Mutating an antibody Fv against a DUF262 domain-containing protein

The target, a DUF262 domain-containing protein from Lactobacillales: MKADTIKFFEFLEQKKTIFNIPVYQRNYEWTKEQCQQLVKDVEKIIEYDFSTKHFLGTIVYVDERGPKLSKYFNIIDGQQRITSFMLFLKAIADLTNNEELRSEIIEDYLKNPRSDENNKIKLKSVEKDRVVFRKVIENKVVEETSKIYDNYELFLQSIQKSKYTPQEFFSALGMMKKKIRKSFLKVSILLDYL

The starting Fv, numbered sequentially along each chain: VH: EVQLVESGGGLVQPGGSLRLSCAASGFTSNDYFMHWVRQAPGKGLEWVASINLGSGSTYYADSVKGRFTISADTSKNTAYLQMNSLRAEDTAVYYCARNFEGQAPAYFPYWGQGTLVTVSS VL: DIQMTQSPSSLSASVGDRVTITCRASQSIRVFLAWYQQKPGKAPKLLIYSANILQSGVPSRFSGSRSGTDFTLTISSLQPEDFATYYCQQSYIGTPPTFGQGTKVEIK

This is the structural model for those sequences.
Amino acid sequence: MKADTIKFFEFLEQKKTIFNIPVYQRNYEWTKEQCQQLVKDVEKIIEYDFSTKHFLGTIVYVDERGPKLSKYFNIIDGQQRITSFMLFLKAIADLTNNEELRSEIIEDYLKNPRSDENNKIKLKSVEKDRVVFRKVIENKVVEETSKIYDNYELFLQSIQKSKYTPQEFFSALGMMKKKIRKSFLKVSILLDYL
Amino acid sequence: EVQLVESGGGLVQPGGSLRLSCAASGFTSNDYFMHWVRQAPGKGLEWVASINLGSGSTYYADSVKGRFTISADTSKNTAYLQMNSLRAEDTAVYYCARNFEGQAPAYFPYWGQGTLVTVSS
Amino acid sequence: DIQMTQSPSSLSASVGDRVTITCRASQSIRVFLAWYQQKPGKAPKLLIYSANILQSGVPSRFSGSRSGTDFTLTISSLQPEDFATYYCQQSYIGTPPTFGQGTKVEIK
């Protein structure tokens, strides 16, 4: 089993890839405090002129090939952080005045633009979260009580009140790294938490 | 220290034309939209037009589309509103405004003093 | 276009009173709502953005809140300088900015 430390954006941007959250996992449960800590960590990268490195823990996945050219990464561990990162990216996309950056975020990190409807959204959340996550990504009305929406809103307002621009937040998120573990066993988990 | 100053308002007959200017000073970048917002006498605020100073993209309210043209000369730190085929309902104080730096144009923290346009026979 | 319905159109209050002004959006605008103060002959001044974030230099007696598509501006203890007209404004993603019709806050 091999583990690599890479930029998280490099893991997310793989074409025609679905990050699938297996049905046995809990729903998204990140707290306000965890979201605020991520914002602080990102702001610290900007403050120190992108000279610091941040490791956000480990992602463990099983690579399963889907139909014709599609990839399914079944996320064994790290789904909460993947979800939070994508919500943060969505908040940046919604706030930037740079139209090219907005398109880059949506098309490279949040969607598979050329995939069918079932595979268009890169993150396939557990059923309870899936509808709200899609509504957030697609700019649809969310009336449900949901941590997905609440944490998206928290990231949005955190960027809006910051002295840093959405572009700076994006660049700093791009500096963050994850330890990525590919497992060939369905339940093989090694947790090295940094 | 930042300032927006409108000029070019005045009295004009229906069907006439007028060009407004908005001079900006104290801003250190062009990472903003420039907006025109108008207020008819005794009435509320109405967004008129916007320009992205970075990309040059322009946006117009339906009420002025085809009659008004927003532009900018970033070398002079000035935005313009060319108003053609003016109507009585275009009578208003015209404000220029800017959004927060680097952000989508959701909120207007910066405003000029306004310039009055009167369209009357 | 998203319509912003503001109420009341006017109100009379005394110094020290708690004042509330309500704005309703015709559809969801998430938190993309601002409040402005305007005095006669002056440009609007941004008070609150993102529904509840206080602009720098604005006194803490001003606050904003949201419940669904209903937004509220509250002045906890009205001061003499707060007699003005107040406007809400939305700029939800991909929509043109629209303003409420205003609420005039008068002495007495």

Every structure and binding outcome here is a computational prediction, not a measurement.

Trial 1. Is heavy-chain G102L with light-chain V31S predicted to improve binding, or is it a liability?

Result: A large liability against the template, meaning the best design so far, here the starting Fv. In the template, G102 of CDR-H3 forms a backbone-to-backbone hydrogen bond with target N97, and V31 of CDR-L1 rests against target E153. The variant has no reliable binding pose, and either mutation could be responsible.

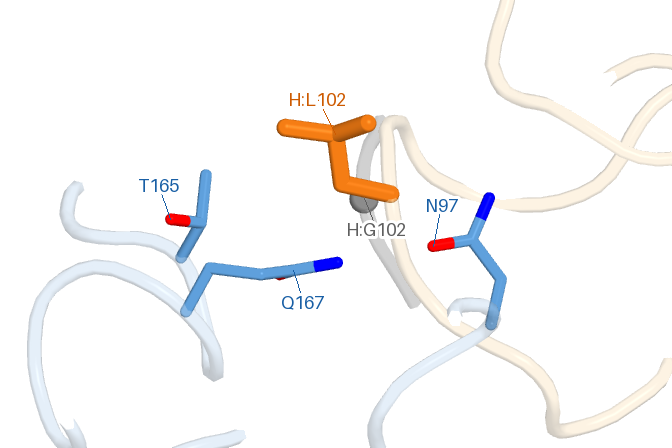
Heavy-chain G102L near target N97, T165 and Q167, with the old side chain gray, the new one orange and target residues blue. Here and below, any dashes link polar atoms that lie close in one sampled model; only those that persist from model to model count as bonds in the text.

Trial 2. How does light-chain R30K/S50E alter predicted recognition of the target?

Result: Recognition worsens greatly. R30 of CDR-L1 forms a salt bridge with target D94, hydrogen-bonds to Y152 and the K140 backbone, and lies against N139. S50 of CDR-L2 hydrogen-bonds to target Q157 and Q160. Lysine keeps arginine's charge but lacks its broad, flat tip, while glutamate adds length and charge. Either might explain why no dependable pose emerges.

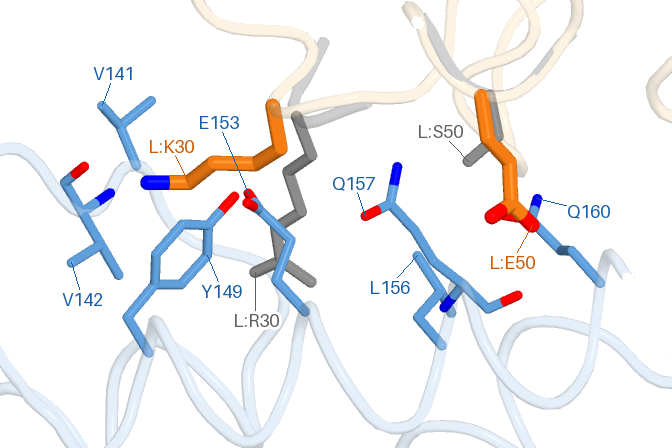
Light-chain R30K/S50E, overlaid on the template's pose, near target Y149, E153, Q157 and Q160.

Trial 3. Where does heavy-chain G102V land relative to the template in the predictions?

Result: On par. Valine keeps the backbone bond to target N97 and adds contact with T165. Neighbouring heavy-chain residues gain contacts with target L95 and N97, but heavy-chain Y107 loses its hydrogen bond to target Q160. Position 102 evidently need not be glycine, so trial 1 may reflect leucine's longer reach or light-chain V31S. The template stays.

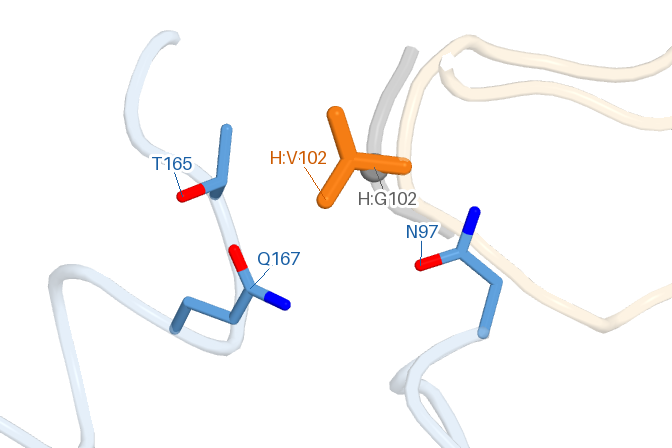
Heavy-chain G102V near target N97, T165 and Q167.

Trial 4. Does heavy-chain N52R with light-chain F32H give the target a stronger predicted partner?

Result: No, a far weaker one. N52 of CDR-H2 only grazes target N97, while F32 of CDR-L1 lies against target L156. The variant cannot be placed with confidence. A long, charged arginine may fit poorly, or polar histidine may be a poor companion for leucine; this trial cannot separate the two.

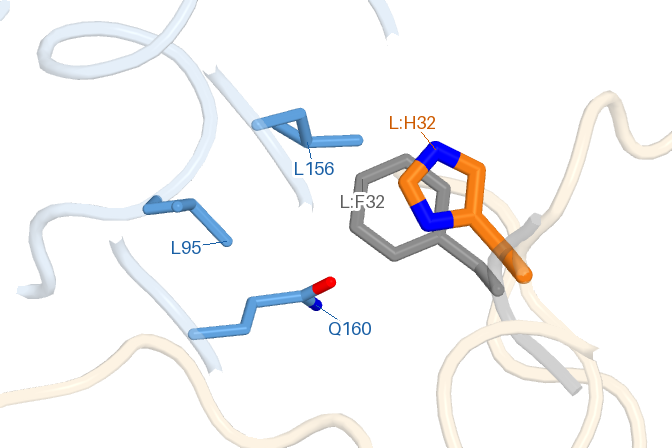
Light-chain F32H near target L95, L156 and Q160.

Trial 5. Is light-chain F32A expected to bind more tightly or more loosely than the template?

Result: Much more loosely. Cutting the ring back to a methyl group is enough to leave no reliable pose. The likely reason is that target L156, on a helix, needs a large nonpolar partner to shield it from water. That would also fit the histidine variant in trial 4.

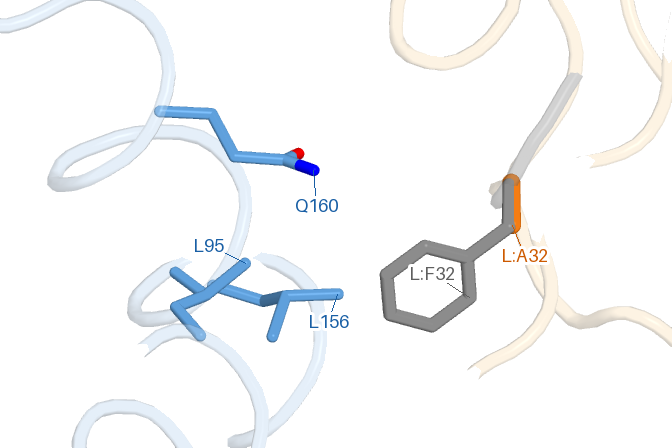
Light-chain F32A, overlaid on the template's pose, near target L95, L156 and Q160.

Trial 6. We need a binder at least as good as the template. Is light-chain R30K/S50D predicted to clear that bar?

Result: No, it falls far short. Again no trustworthy pose replaces the contacts of R30 around target D94 and of S50 with target Q157 and Q160. Shortening the acid at position 50 brings no rescue, but both this trial and trial 2 carry R30K, so we cannot blame the acid alone.

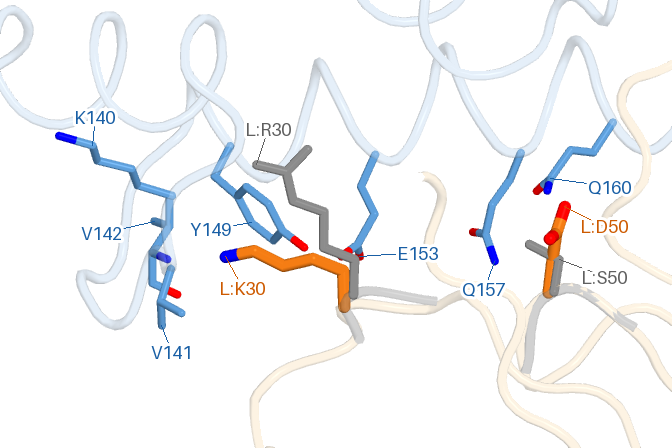
Light-chain R30K/S50D, overlaid on the template's pose, near target K140, Y149, E153, Q157 and Q160.

Trial 7. Does light-chain Y92R improve predicted binding, or is it a liability?

Result: It is a severe liability. Y92 of CDR-L3 merely brushes target N139, yet with arginine the complex has no convincing arrangement. So faint a contact does not explain the loss; perhaps the ring supports the binder's own loops.

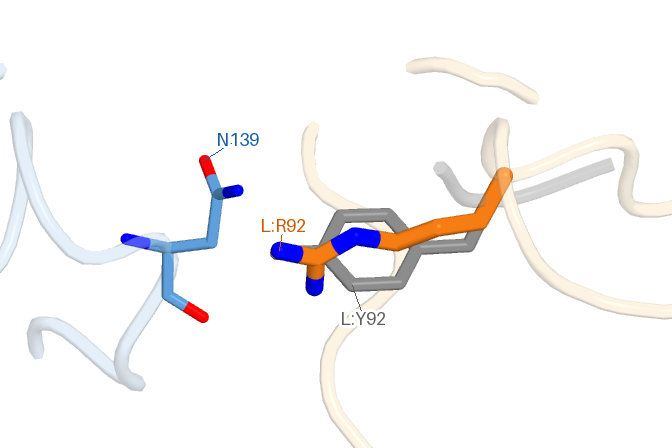
Light-chain Y92R, overlaid on the template's pose, beside target N139.

Trial 8. What does light-chain R30E do to modelled recognition?

Result: Recognition worsens sharply, and no reliable pose is found. Glutamate cannot reproduce arginine's salt bridge to target D94 or donate a side-chain hydrogen bond to the K140 backbone. It also brings negative charge toward target D94 and E153, so repulsion is a plausible cause.

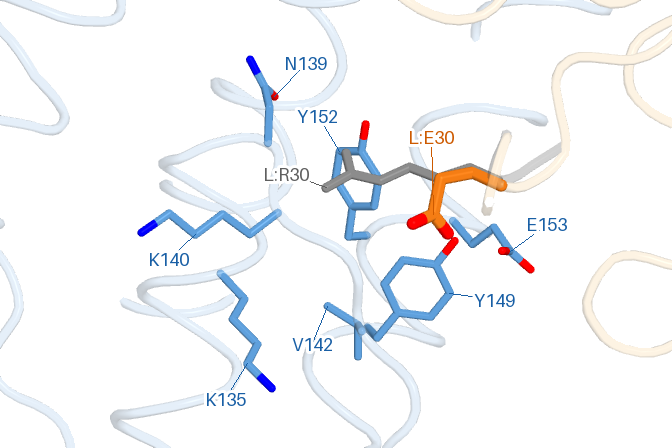
Light-chain R30E, overlaid on the template's pose, near target K135, N139, K140, Y152 and E153.

Trial 9. Where do the predictions place light-chain S50N against the template?

Result: About level. Asparagine gives up serine's hydrogen bonds to target Q157 but still bonds to Q160 and leans against it. Heavy-chain P105 gains contact with target L95, while heavy-chain Y107 loses target Q160 and light-chain I93 loses target D94. A small, neutral polar residue seems adequate here, and the template stays.

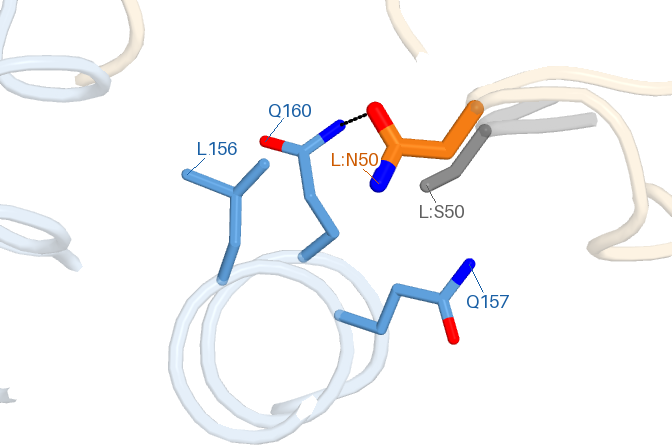
Light-chain S50N near target L156, Q157 and Q160.

Trial 10. Is heavy-chain N52S predicted to give the target a stronger partner than the template?

Result: Yes, a stronger partner. Asparagine hardly reaches target N97, and serine makes no lasting target contact. Heavy-chain P105 now meets target L95, but it also does so in trials 3 and 9 without benefit, so the contacts leave the gain unexplained. This variant becomes the template.

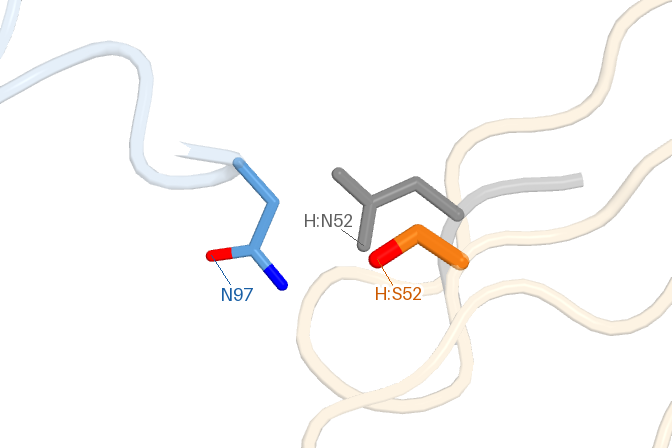
Heavy-chain N52S beside target N97.

Trial 11. Should we expect heavy-chain Q103F with light-chain R30Y to bind more tightly or more loosely?

Result: More tightly, in the prediction. Q103 of CDR-H3 hydrogen-bonds to the backbone of target Q160 and touches P166. Phenylalanine gives up that bond but nestles among target L95, I159, Q160, T165 and P166, a largely nonpolar patch that plausibly suits a ring.

On the light chain, Y30 gives up the salt bridge to target D94 and the hydrogen bonds to K135, V136 and Y152. It keeps the bond to the K140 backbone and lies against target Y149, Y152 and E153. Positive charge is thus dispensable here, at least in this pairing, perhaps because aromatic contact compensates. Neither mutation is tested alone, so they share the credit, and both enter the template.

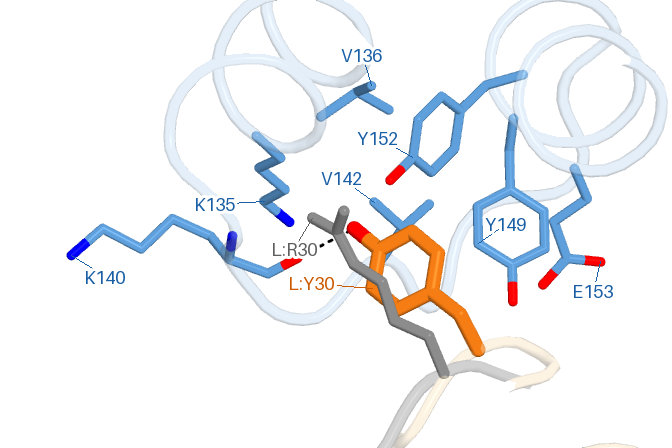
Light-chain R30Y near target K140, Y149, Y152 and E153.

Trial 12. Does heavy-chain S52N meet the standard of the new template in the predictions?

Result: Yes, and surpasses it. Where serine has no lasting contact, asparagine now hydrogen-bonds to the backbone of target N97. Light-chain Y49 gains a bond to the backbone of target Q160, though heavy-chain F103 loses target T165 and light-chain Y30 loses target E153. This reverses trial 10, suggesting that the two aromatic mutations shift the fit enough to make asparagine useful. N52 is carried forward.

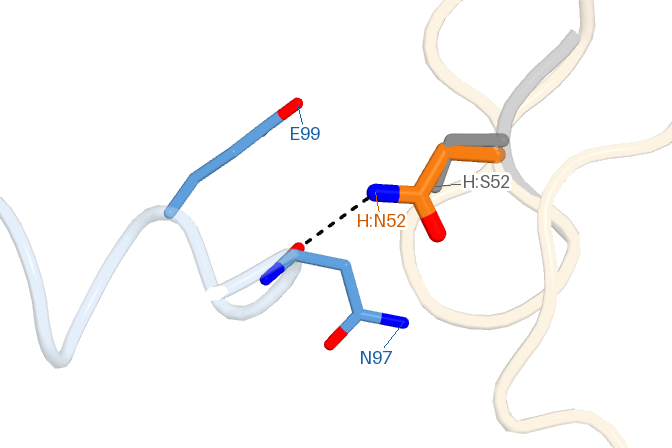
Heavy-chain S52N near target N97 and E99.

Trial 13. Is heavy-chain G54S a predicted improvement or a liability?

Result: Neither; it is neutral. This CDR-H2 position makes no persistent target contact as glycine or serine, so the added hydroxyl presumably has nothing to offer. Light-chain Y49 loses its bond to the backbone of target Q160 at no evident cost. The template stays.

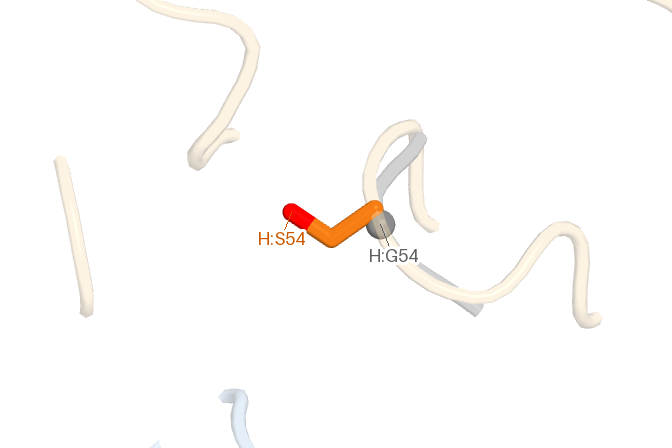
Heavy-chain G54S, with no target residue close enough to be drawn.

Trial 14. How does heavy-chain A106G with light-chain I93F alter predicted recognition?

Result: Recognition is essentially unchanged. Position 106 of CDR-H3 has no regular target contact either way. In CDR-L3, F93 keeps isoleucine's contact with target D94 and extends to N139. Heavy-chain Y107 gains a hydrogen bond to target Q160, and light-chain F32 reaches target L95. More contacts need not mean a better design, and neither mutation is kept.

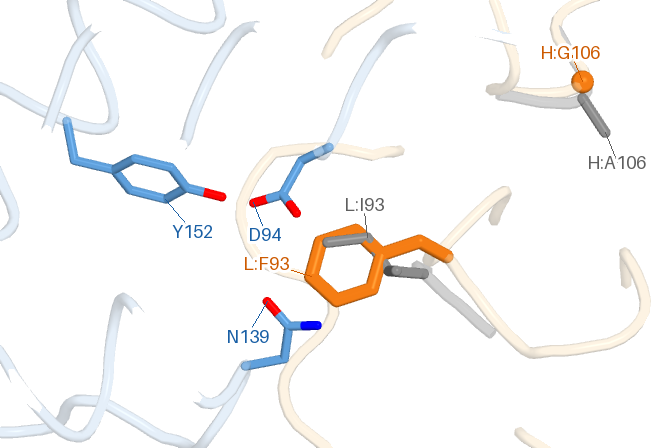
Light-chain I93F and heavy-chain A106G, shown with target D94, N139 and Y152.

Trial 15. Where is light-chain S28G computed to land relative to the template?

Result: On par. S28 of CDR-L1 rests against target V141, which glycine scarcely reaches. Light-chain Y49 and S50 also lose hydrogen bonds to target Q160. The V141 contact appears peripheral, and the template stays.

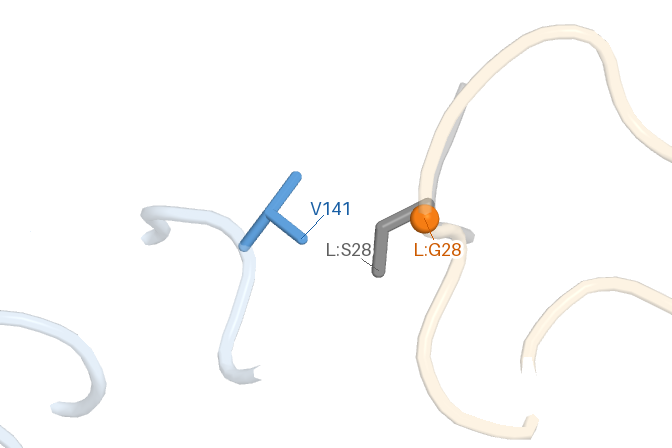
Light-chain S28G beside target V141.

Trial 16. Does light-chain Y49S offer the target a stronger partner in the predictions?

Result: No, a far weaker one. Y49, a framework residue, lies against target Q160 and hydrogen-bonds to its backbone; serine does neither. Heavy-chain F33 and N52 also lose target N97, and heavy-chain S57 loses target E99. Since trials 13 and 15 shed the Y49 hydrogen bond harmlessly, the ring's bulk is probably what matters, perhaps by bracing the whole Fv in position.

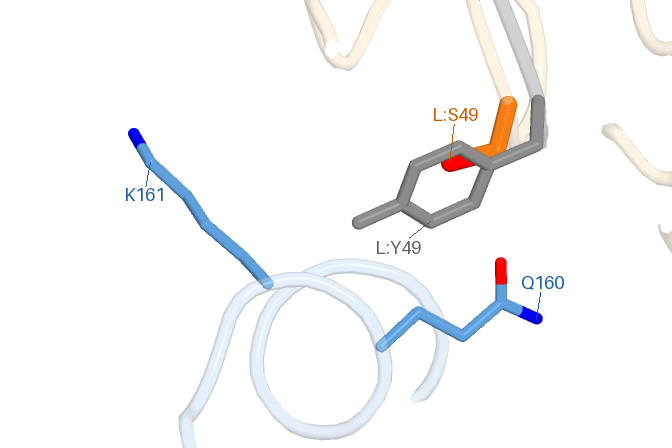
Light-chain Y49S near target Q160 and K161.

Trial 17. Is heavy-chain A104L with light-chain Y49G predicted to bind more tightly or more loosely than the template?

Result: Far more loosely. In CDR-H3, L104 keeps alanine's backbone bond to target L95 and its contact with N97, and adds contact with L95 itself. G49 loses hold of target Q160, and the same heavy-chain contacts with target N97 and E99 vanish as in trial 16. That resemblance points to the missing tyrosine, although leucine's own effect remains unknown.

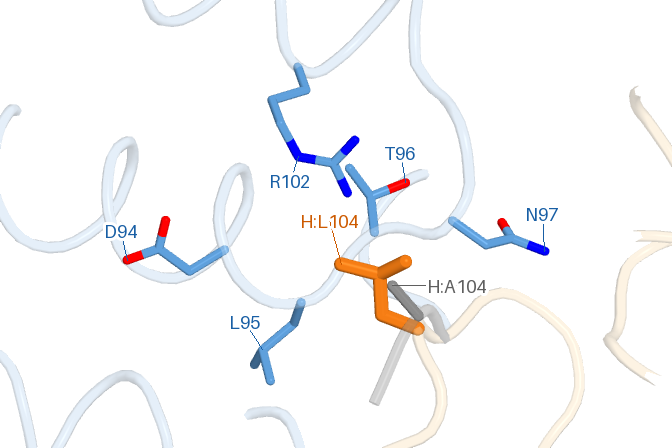
Heavy-chain A104L near target D94, L95, T96, N97 and R102.

The best design overall comes from trial 12. It differs from the start only by heavy-chain Q103F and light-chain R30Y, has a confidently modelled interface, and is predicted to bind far better.

Its sequence: VH: EVQLVESGGGLVQPGGSLRLSCAASGFTSNDYFMHWVRQAPGKGLEWVASINLGSGSTYYADSVKGRFTISADTSKNTAYLQMNSLRAEDTAVYYCARNFEGFAPAYFPYWGQGTLVTVSS VL: DIQMTQSPSSLSASVGDRVTITCRASQSIYVFLAWYQQKPGKAPKLLIYSANILQSGVPSRFSGSRSGTDFTLTISSLQPEDFATYYCQQSYIGTPPTFGQGTKVEIK

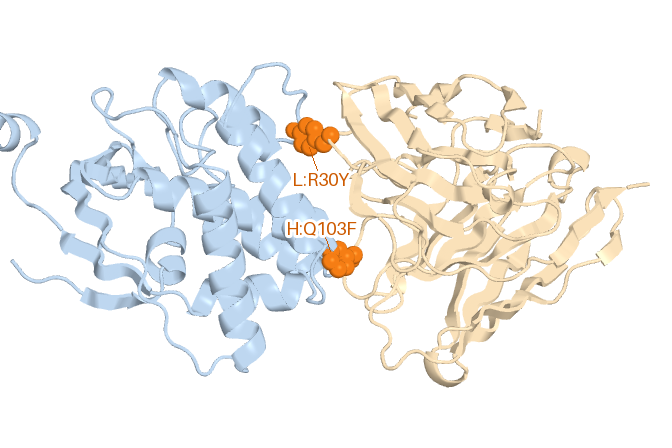
The whole final complex, with the target pale blue, the binder pale orange and the side chains that differ from the start as orange spheres.

What, then, does this target want from a binder? The predictions favor aromatic side chains along the target helix running from Y149 to K161 and the surface beside it. Light-chain F32 covers target L156, and light-chain Y49 lies against target Q160. Heavy-chain F103, among target L95, I159 and P166, and light-chain Y30, against target Y149 and Y152, are favored as a pair.

Around these, the predictions favor well-placed hydrogen bonds. The backbone of heavy-chain residues 102 and 104 pairs with target N97 and L95. Heavy-chain D31 and, alongside the aromatic pair, N52 also bond to target N97, while heavy-chain S57 and Y59 reach target E99. Light-chain 50 accepts serine or asparagine beside target Q160, and light-chain R66 forms a salt bridge with target E153, though that bridge is never tested.

The predictions argue against shrinking light-chain F32 or Y49, placing glutamate at light-chain 30, or putting arginine at light-chain 92. Lysine at light-chain 30 combined with an acid at light-chain 50 is also best avoided. Small changes at heavy-chain 54 or light-chain 28 are expected to make little difference.